Our starting design is a nanobody modelled against a MerR family transcriptional regulator from Vibrio.

The target: MFQIGELAKRCGVSTDTLRFYEKNALISPAGRSDSGYRLYDEENQKQVSFILKAKELGLSLEEIKELLDDSAAR

The starting nanobody: QVQLVESGGGLVQAGGSLRLSCAASGFTERIKGDAWYRQAPGKEREWVAAISSDGSITKYADSVKGRFTISRDNAKNTVYLQMNSLKPEDTAVYYCYVLTLDDYWGQGTQVTVSA

Computed backbone of the complex, before any changes:
């Protein structure tokens, strides 16, 4: 697991972008350090990459949130 | 093993129509949606249309709105691109893209629109 700075580096986005996604419930931390820092994992990295791809396809954040929350698949 | 099989490309006169198909198989991940991209000679690949896995959300690039329709048949695990009123500038290799948490691309199918 890694902190928000490493997640931002891996995804090619700013930490402000990640905080915005978290505020809008598009991602959530995978855990917390003993010191209370938010920790993220590779699933979070995949979720951010998905958000970026879906935005490229013209989807709104609300539509992206719906797709991330939908566990039903074809 | 994951497979995306595109079909329906070809040569057509300007003003004509084609329907592209993309049949998907072998996916173990949840598919969230599908898209079509295209790449004309000497140009960057560009997005054309997208559809969510349940069909409730569709999006189009401005250059194709009103002429192209994306649809899907979930029983066949197949996505379609109906292309009407084709123009020479629609000439490109068209790629199917499956939107999951990972990237999956088709091999491409050539569409050529003659004046």

We number each chain sequentially, without an antibody numbering scheme. Every structure and outcome here is a model's prediction, plausible but untested by experiment.

The binder gathers A35, Y37, W47, A50 and L99 around target L57, while its K32, L99 and L101 cover target F50. Around this hydrophobic patch, binder D102, D103, K59 and D34 form salt bridges with target K46, K53, E63 and R74, respectively. Each round modifies the best design so far, beginning with this one.

## Round 1: K32W, D103Y

We begin with K32W in CDR1 and D103Y in CDR3, and computed binding holds steady. Tryptophan keeps the lysine's contacts and adds target L68 and A73, while tyrosine trades the salt bridge to target K53 for a hydrogen bond to the backbone of S49. Gains and losses may cancel, and we keep neither substitution.

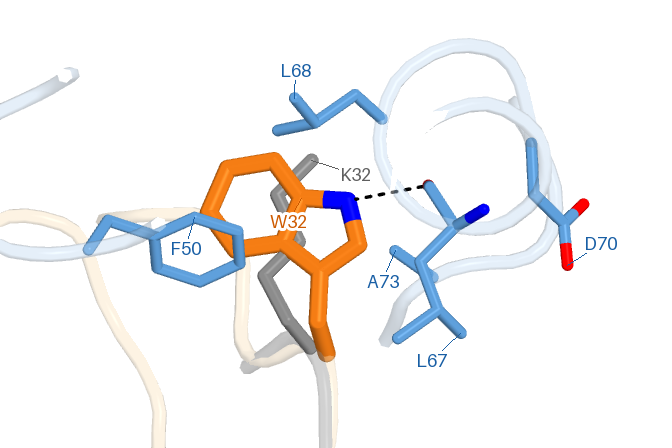
K32W near target F50, L67, L68 and A73, with the old side chain gray, the new one orange and target residues blue. Each close-up shows one of several predicted models, with close polar atoms joined by dashes; the text counts only contacts that most of the models share.

## Round 2: A50L, L99Y

With A50L in CDR2 and L99Y in CDR3, the nanobody is about as likely to bind, by the model. Both original residues rest against target L57, but neither larger replacement does so closely, although tyrosine still meets target F50. Extra bulk apparently buys nothing here, so we move on without it.

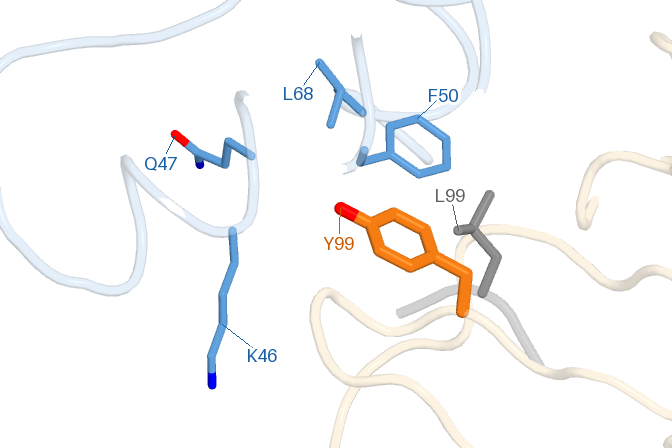
L99Y near target K46, Q47 and F50, with the old binder superimposed on the new pose.

## Round 3: R30V, A35F, L101D

Combining R30V, A35F and L101D sends computed binding down. The original residues touch target A73, L57, and Q47 and F50, respectively, but the variant cannot be placed reliably. Crowding at target L57 or a charge beside F50 could be responsible.

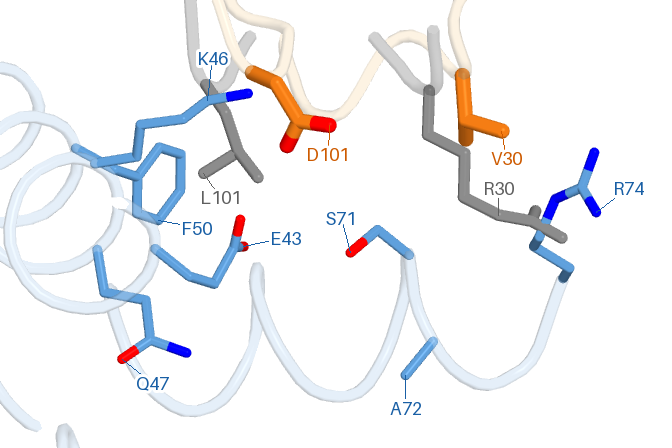
L101D and R30V, with target Q47, F50, A72 and R74.

## Round 4: R30N, K59L, D102S

Next come R30N, K59L and D102S, which are expected to give a weaker binder. They remove the charges that pair with target E63 and K46. That is a plausible cost, though the model settles on no dependable arrangement to inspect.

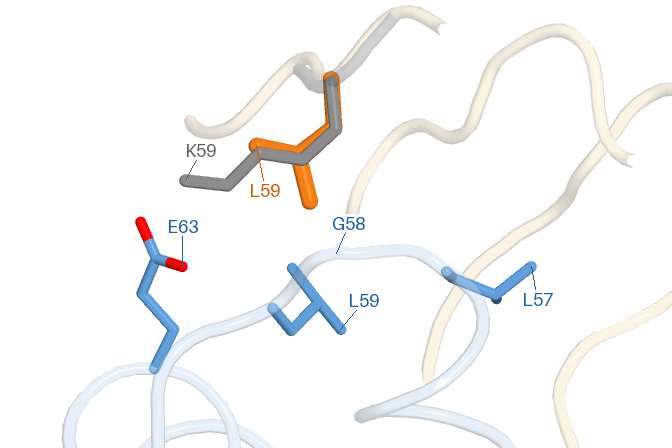
K59L near target G58, L59 and E63, with the variant superimposed on the earlier pose.

## Round 5: D54G

On its own, D54G in CDR2 leaves computed binding essentially unchanged. Neither aspartate nor glycine makes a lasting contact with the target here, and we stay with the starting design.

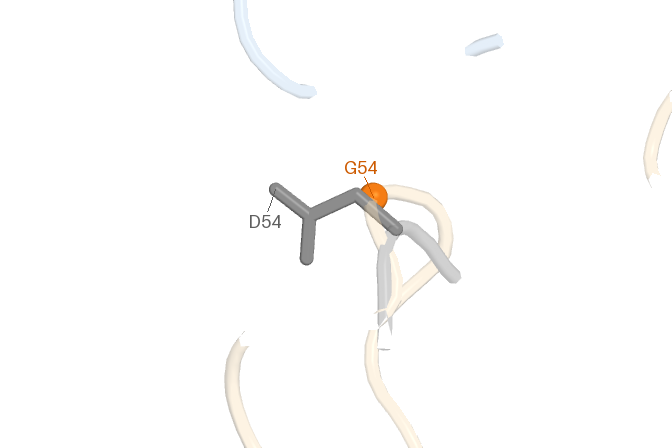
D54G, with no target residue near enough to show.

## Round 6: T100V

The CDR3 substitution T100V is expected to make the binder neither stronger nor weaker. Threonine and valine are similar in size and both only graze target F50, so replacing a hydroxyl with a methyl probably matters little. Threonine stays.

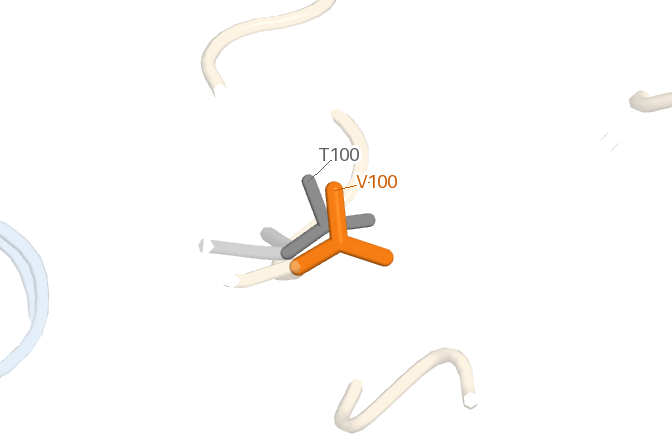
T100V, with no target residue within drawing range.

## Round 7: K59R, T100L, D103E

Together, K59R, T100L and D103E make the nanobody less likely to bind, by the model. The charges that pair with target E63 and K53 are preserved, but on longer side chains. Geometry may matter, or the larger residue at binder position 100 may interfere; the variant's placement is too uncertain to tell.

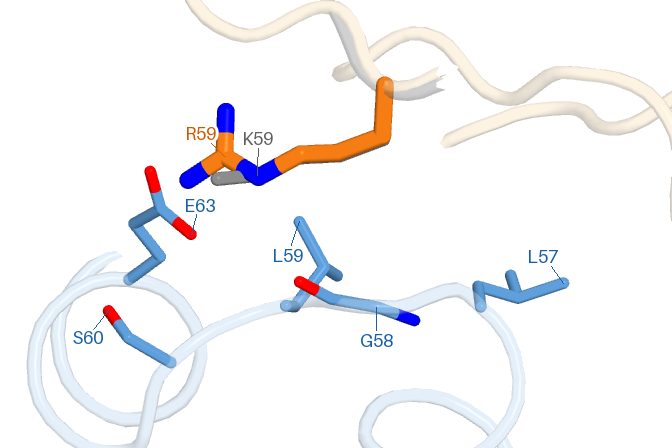
K59R near target G58, L59 and E63, with the variant overlaid on the earlier pose.

## Round 8: K32S, A35P, D103S

When we try K32S, A35P and D103S, computed binding falls. The old side chains reach target F50 and L67, L57, and K53, respectively. Short serines may give up those contacts and proline may distort the backbone, but no trustworthy complex emerges to confirm either idea.

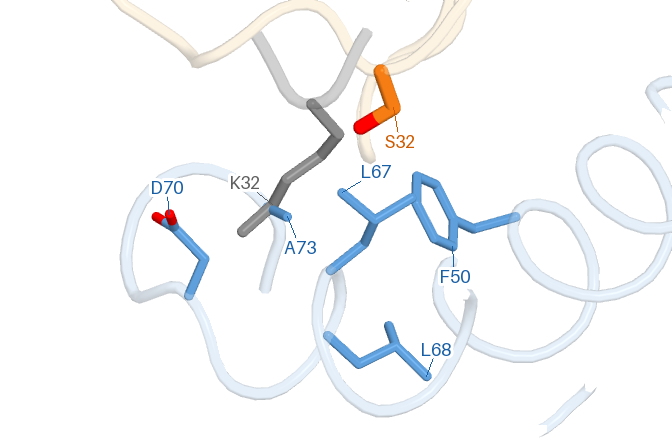
K32S beside target F50, L67 and L68.

## Round 9: I31M, D102I, D103Y

The trio I31M, D102I and D103Y yields what is expected to be a weaker binder. It replaces a residue touching target R74 and removes both CDR3 charges facing target K46 and K53. The new contacts are uncertain, but D103Y is tolerated in round 1, so suspicion falls on the other substitutions or the combination.

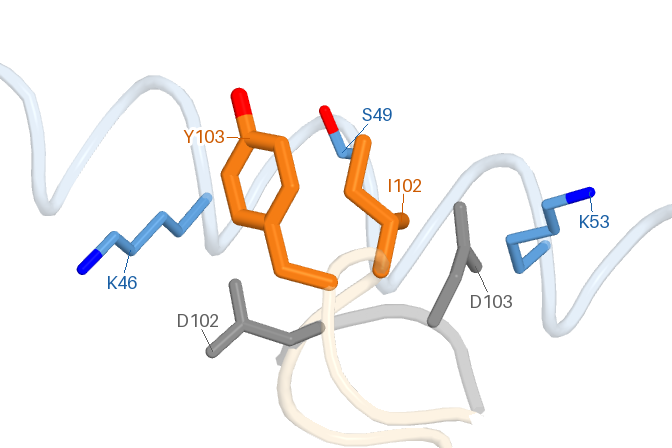
D102I and D103Y beside target K46, S49 and K53.

## Round 10: L101F, D103A

Still working from the start, we make L101F and D103A, and computed binding goes up. Phenylalanine keeps target Q47 and F50, reaches K46 and L68 as well, and hydrogen bonds through its backbone to K53. Alanine now rests against that same lysine.

Both CDR3 salt bridges disappear, which suggests that broader packing can compensate for them, though we cannot credit either substitution alone. This becomes the best design so far.

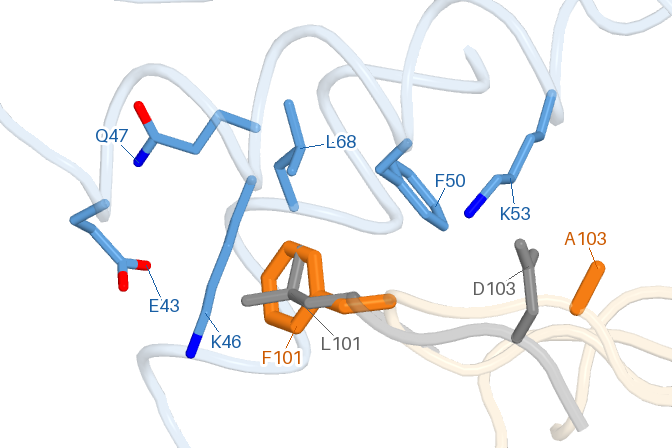
L101F and D103A among target K46, Q47, F50, K53 and L68.

## Round 11: G33I

Adding G33I in CDR1 makes the nanobody far more likely to bind, by the model. Glycine has no side chain and no steady contact, whereas isoleucine touches target F50, A54, L57, L59 and L67. Its branched hydrocarbon appears to fill a hydrophobic hollow, shielding those residues from water. Here the gain belongs to a single substitution, and we carry it forward.

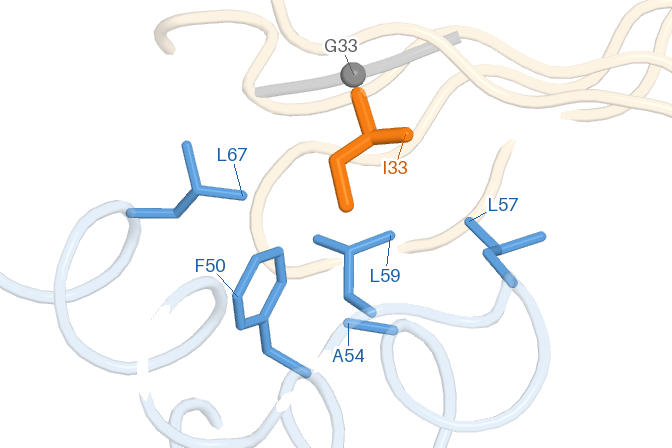
G33I among target F50, A54, L57, L59 and L67.

## Round 12: D54G, S56Y, F101L

We now combine D54G, S56Y and F101L, and the result is expected to be a stronger binder. Binder D54, which by now has a salt bridge to target R74, gives way to a glycine that bonds to it backbone to backbone. The tyrosine only brushes that arginine. Leucine retains target K46 and F50 but releases Q47 and L68.

Elsewhere, binder R30 gains a hydrogen bond to the backbone of target D70, and binder D102 regains its salt bridge. Since D54G is neutral in round 5, any benefit from it presumably depends on context. All three substitutions enter the best design so far.

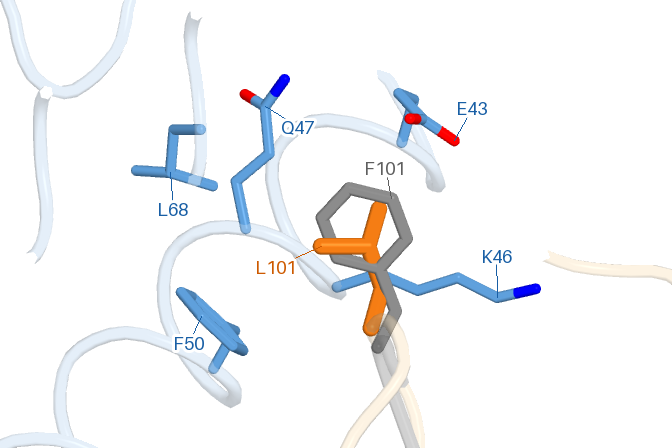
F101L beside target K46, Q47, F50 and L68.

## Round 13: I57R, Y97Q

With I57R and Y97Q, computed binding drops sharply. Arginine adds salt bridges to target E63 and E66, but glutamine largely loses the tyrosine's contact with target L57. The hydrogen bonds from binder R30 and G54 also vanish. New charge pairs seem unable to repay those losses.

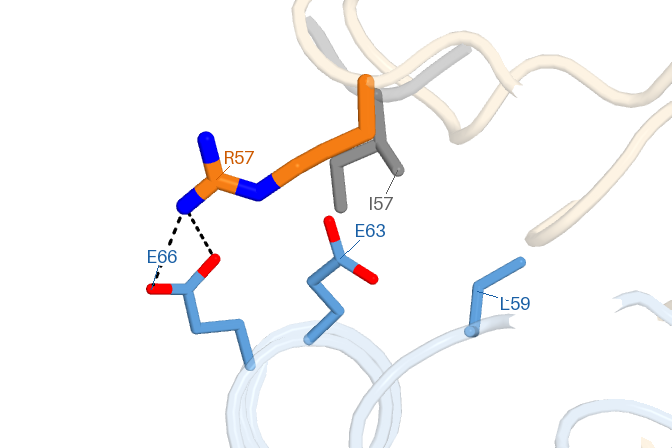
I57R beside target L59, E63 and E66.

## Round 14: I33S, G55S

Introducing I33S and G55S leaves the design less likely to bind, by the model. The small, polar S33 hardly reaches the hollow that isoleucine fills, and binder positions 54 and 55 both lose their backbone bonds to target R74. This fits round 11, although either substitution could contribute.

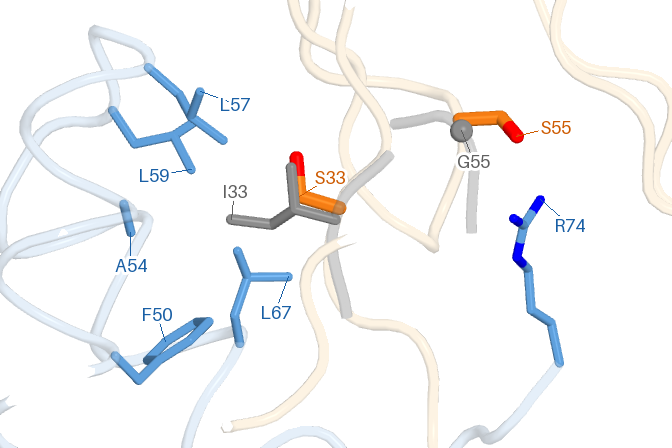
I33S and G55S, with target F50, L57, L59, L67 and R74.

## Round 15: G54I, L99I

The pair G54I and L99I lowers computed binding. Binder I99 meets target F50 and K53 just as leucine does, while binder I54 exchanges the backbone bond to target R74 for contacts with E66, L67 and D70. That exchange is the more visible suspect, but the altered branching at position 99 could matter too.

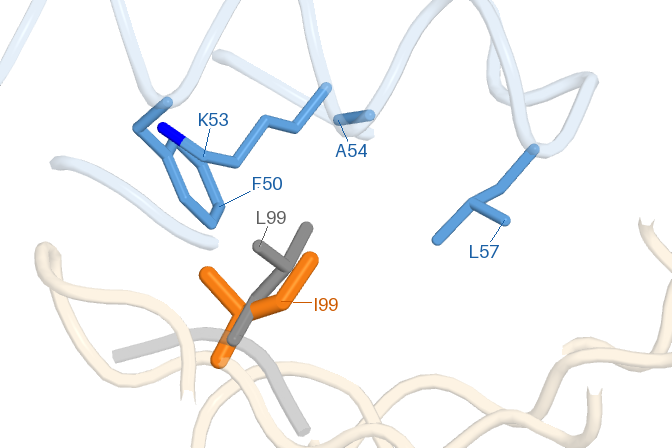
L99I near target F50, K53, A54 and L57.

## Round 16: G54S, L99A

At the same positions, G54S and L99A are expected to produce a much weaker binder. Serine loses the bond to target R74, and alanine keeps target F50 but no longer reaches K53. Binder I33 also slips off target L59. Glycine's backbone freedom and leucine's shape may both help seat the interface.

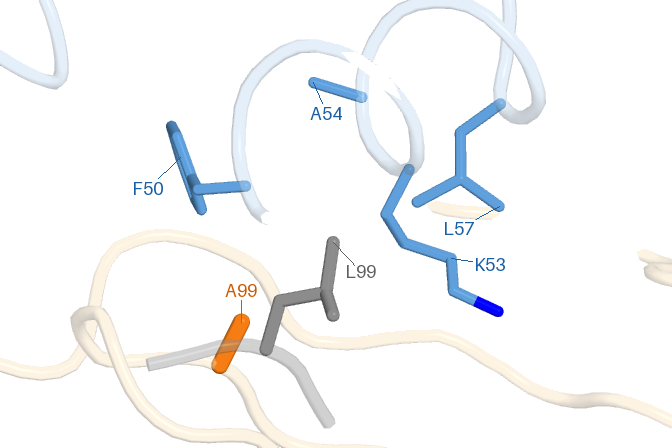
L99A near target F50, K53, A54 and L57.

## Round 17: K59W

After the lone substitution K59W, the nanobody is far less likely to bind, by the model. Tryptophan still touches target L59 but loses G58 and the salt bridge to E63, and the hydrogen bonds from binder R30 and G54 go too. Read alongside rounds 4 and 7, this suggests that both lysine's charge and its slender shape suit the site.

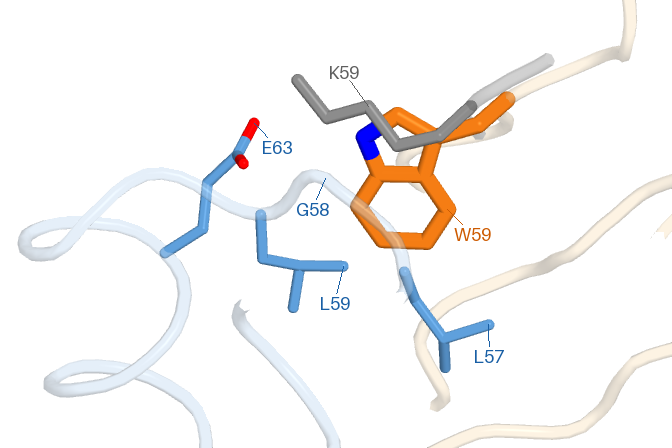
K59W beside target G58, L59 and E63.

## Round 18: T28I

With T28I in CDR1, computed binding goes down steeply. Neither residue holds a steady target contact, so direct contacts do not explain it. Binder R30 and G54 lose their hydrogen bonds, while target R74 moves against binder I31, D34 and R72, hinting at an indirect rearrangement.

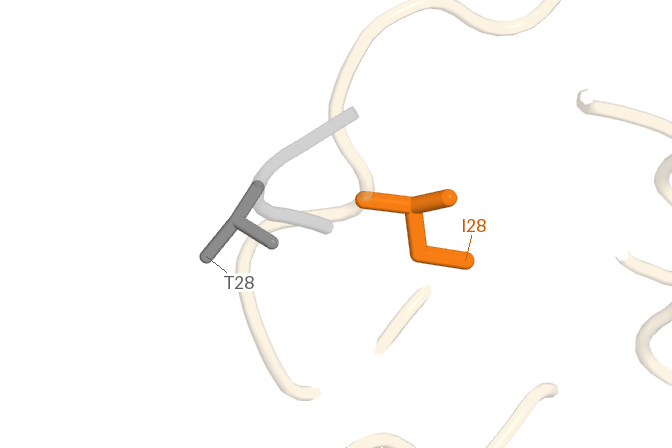
T28I, with the old binder superimposed on the new pose and no target residue close enough to show.

## The resulting design

The best design overall comes from round 12: QVQLVESGGGLVQAGGSLRLSCAASGFTERIKIDAWYRQAPGKEREWVAAISSGGYITKYADSVKGRFTISRDNAKNTVYLQMNSLKPEDTAVYYCYVLTLDAYWGQGTQVTVSA

It carries G33I, D54G, S56Y and D103A, with position 101 back at leucine. It is expected to be a much stronger binder than the start, and the model is confident in its interface.

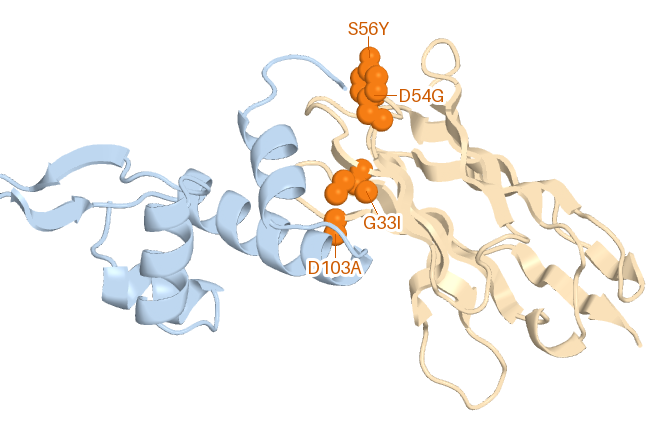
The final complex, with the target pale blue, the binder pale orange and side chains that differ from the start as orange spheres.

So what does this target want? The predictions favor, most clearly, a hydrophobic side chain such as isoleucine at binder position 33, set among target F50, A54, L57, L59 and L67. Around it, binder A35, Y37, W47, A50 and Y97 enclose target L57, and leucines at 99 and 101 cover target F50.

At the edges, the favored binder has lysine at 59 facing target E63, aspartate at 102 facing target K46, and glycines at 54 and 55 bonding to the backbone of target R74. Alanine suffices at 103. The predictions argue against shrinking the hydrophobic contacts, trading them for extra salt bridges, replacing binder K59, or assuming that a residue outside the interface, such as binder T28, is free to change.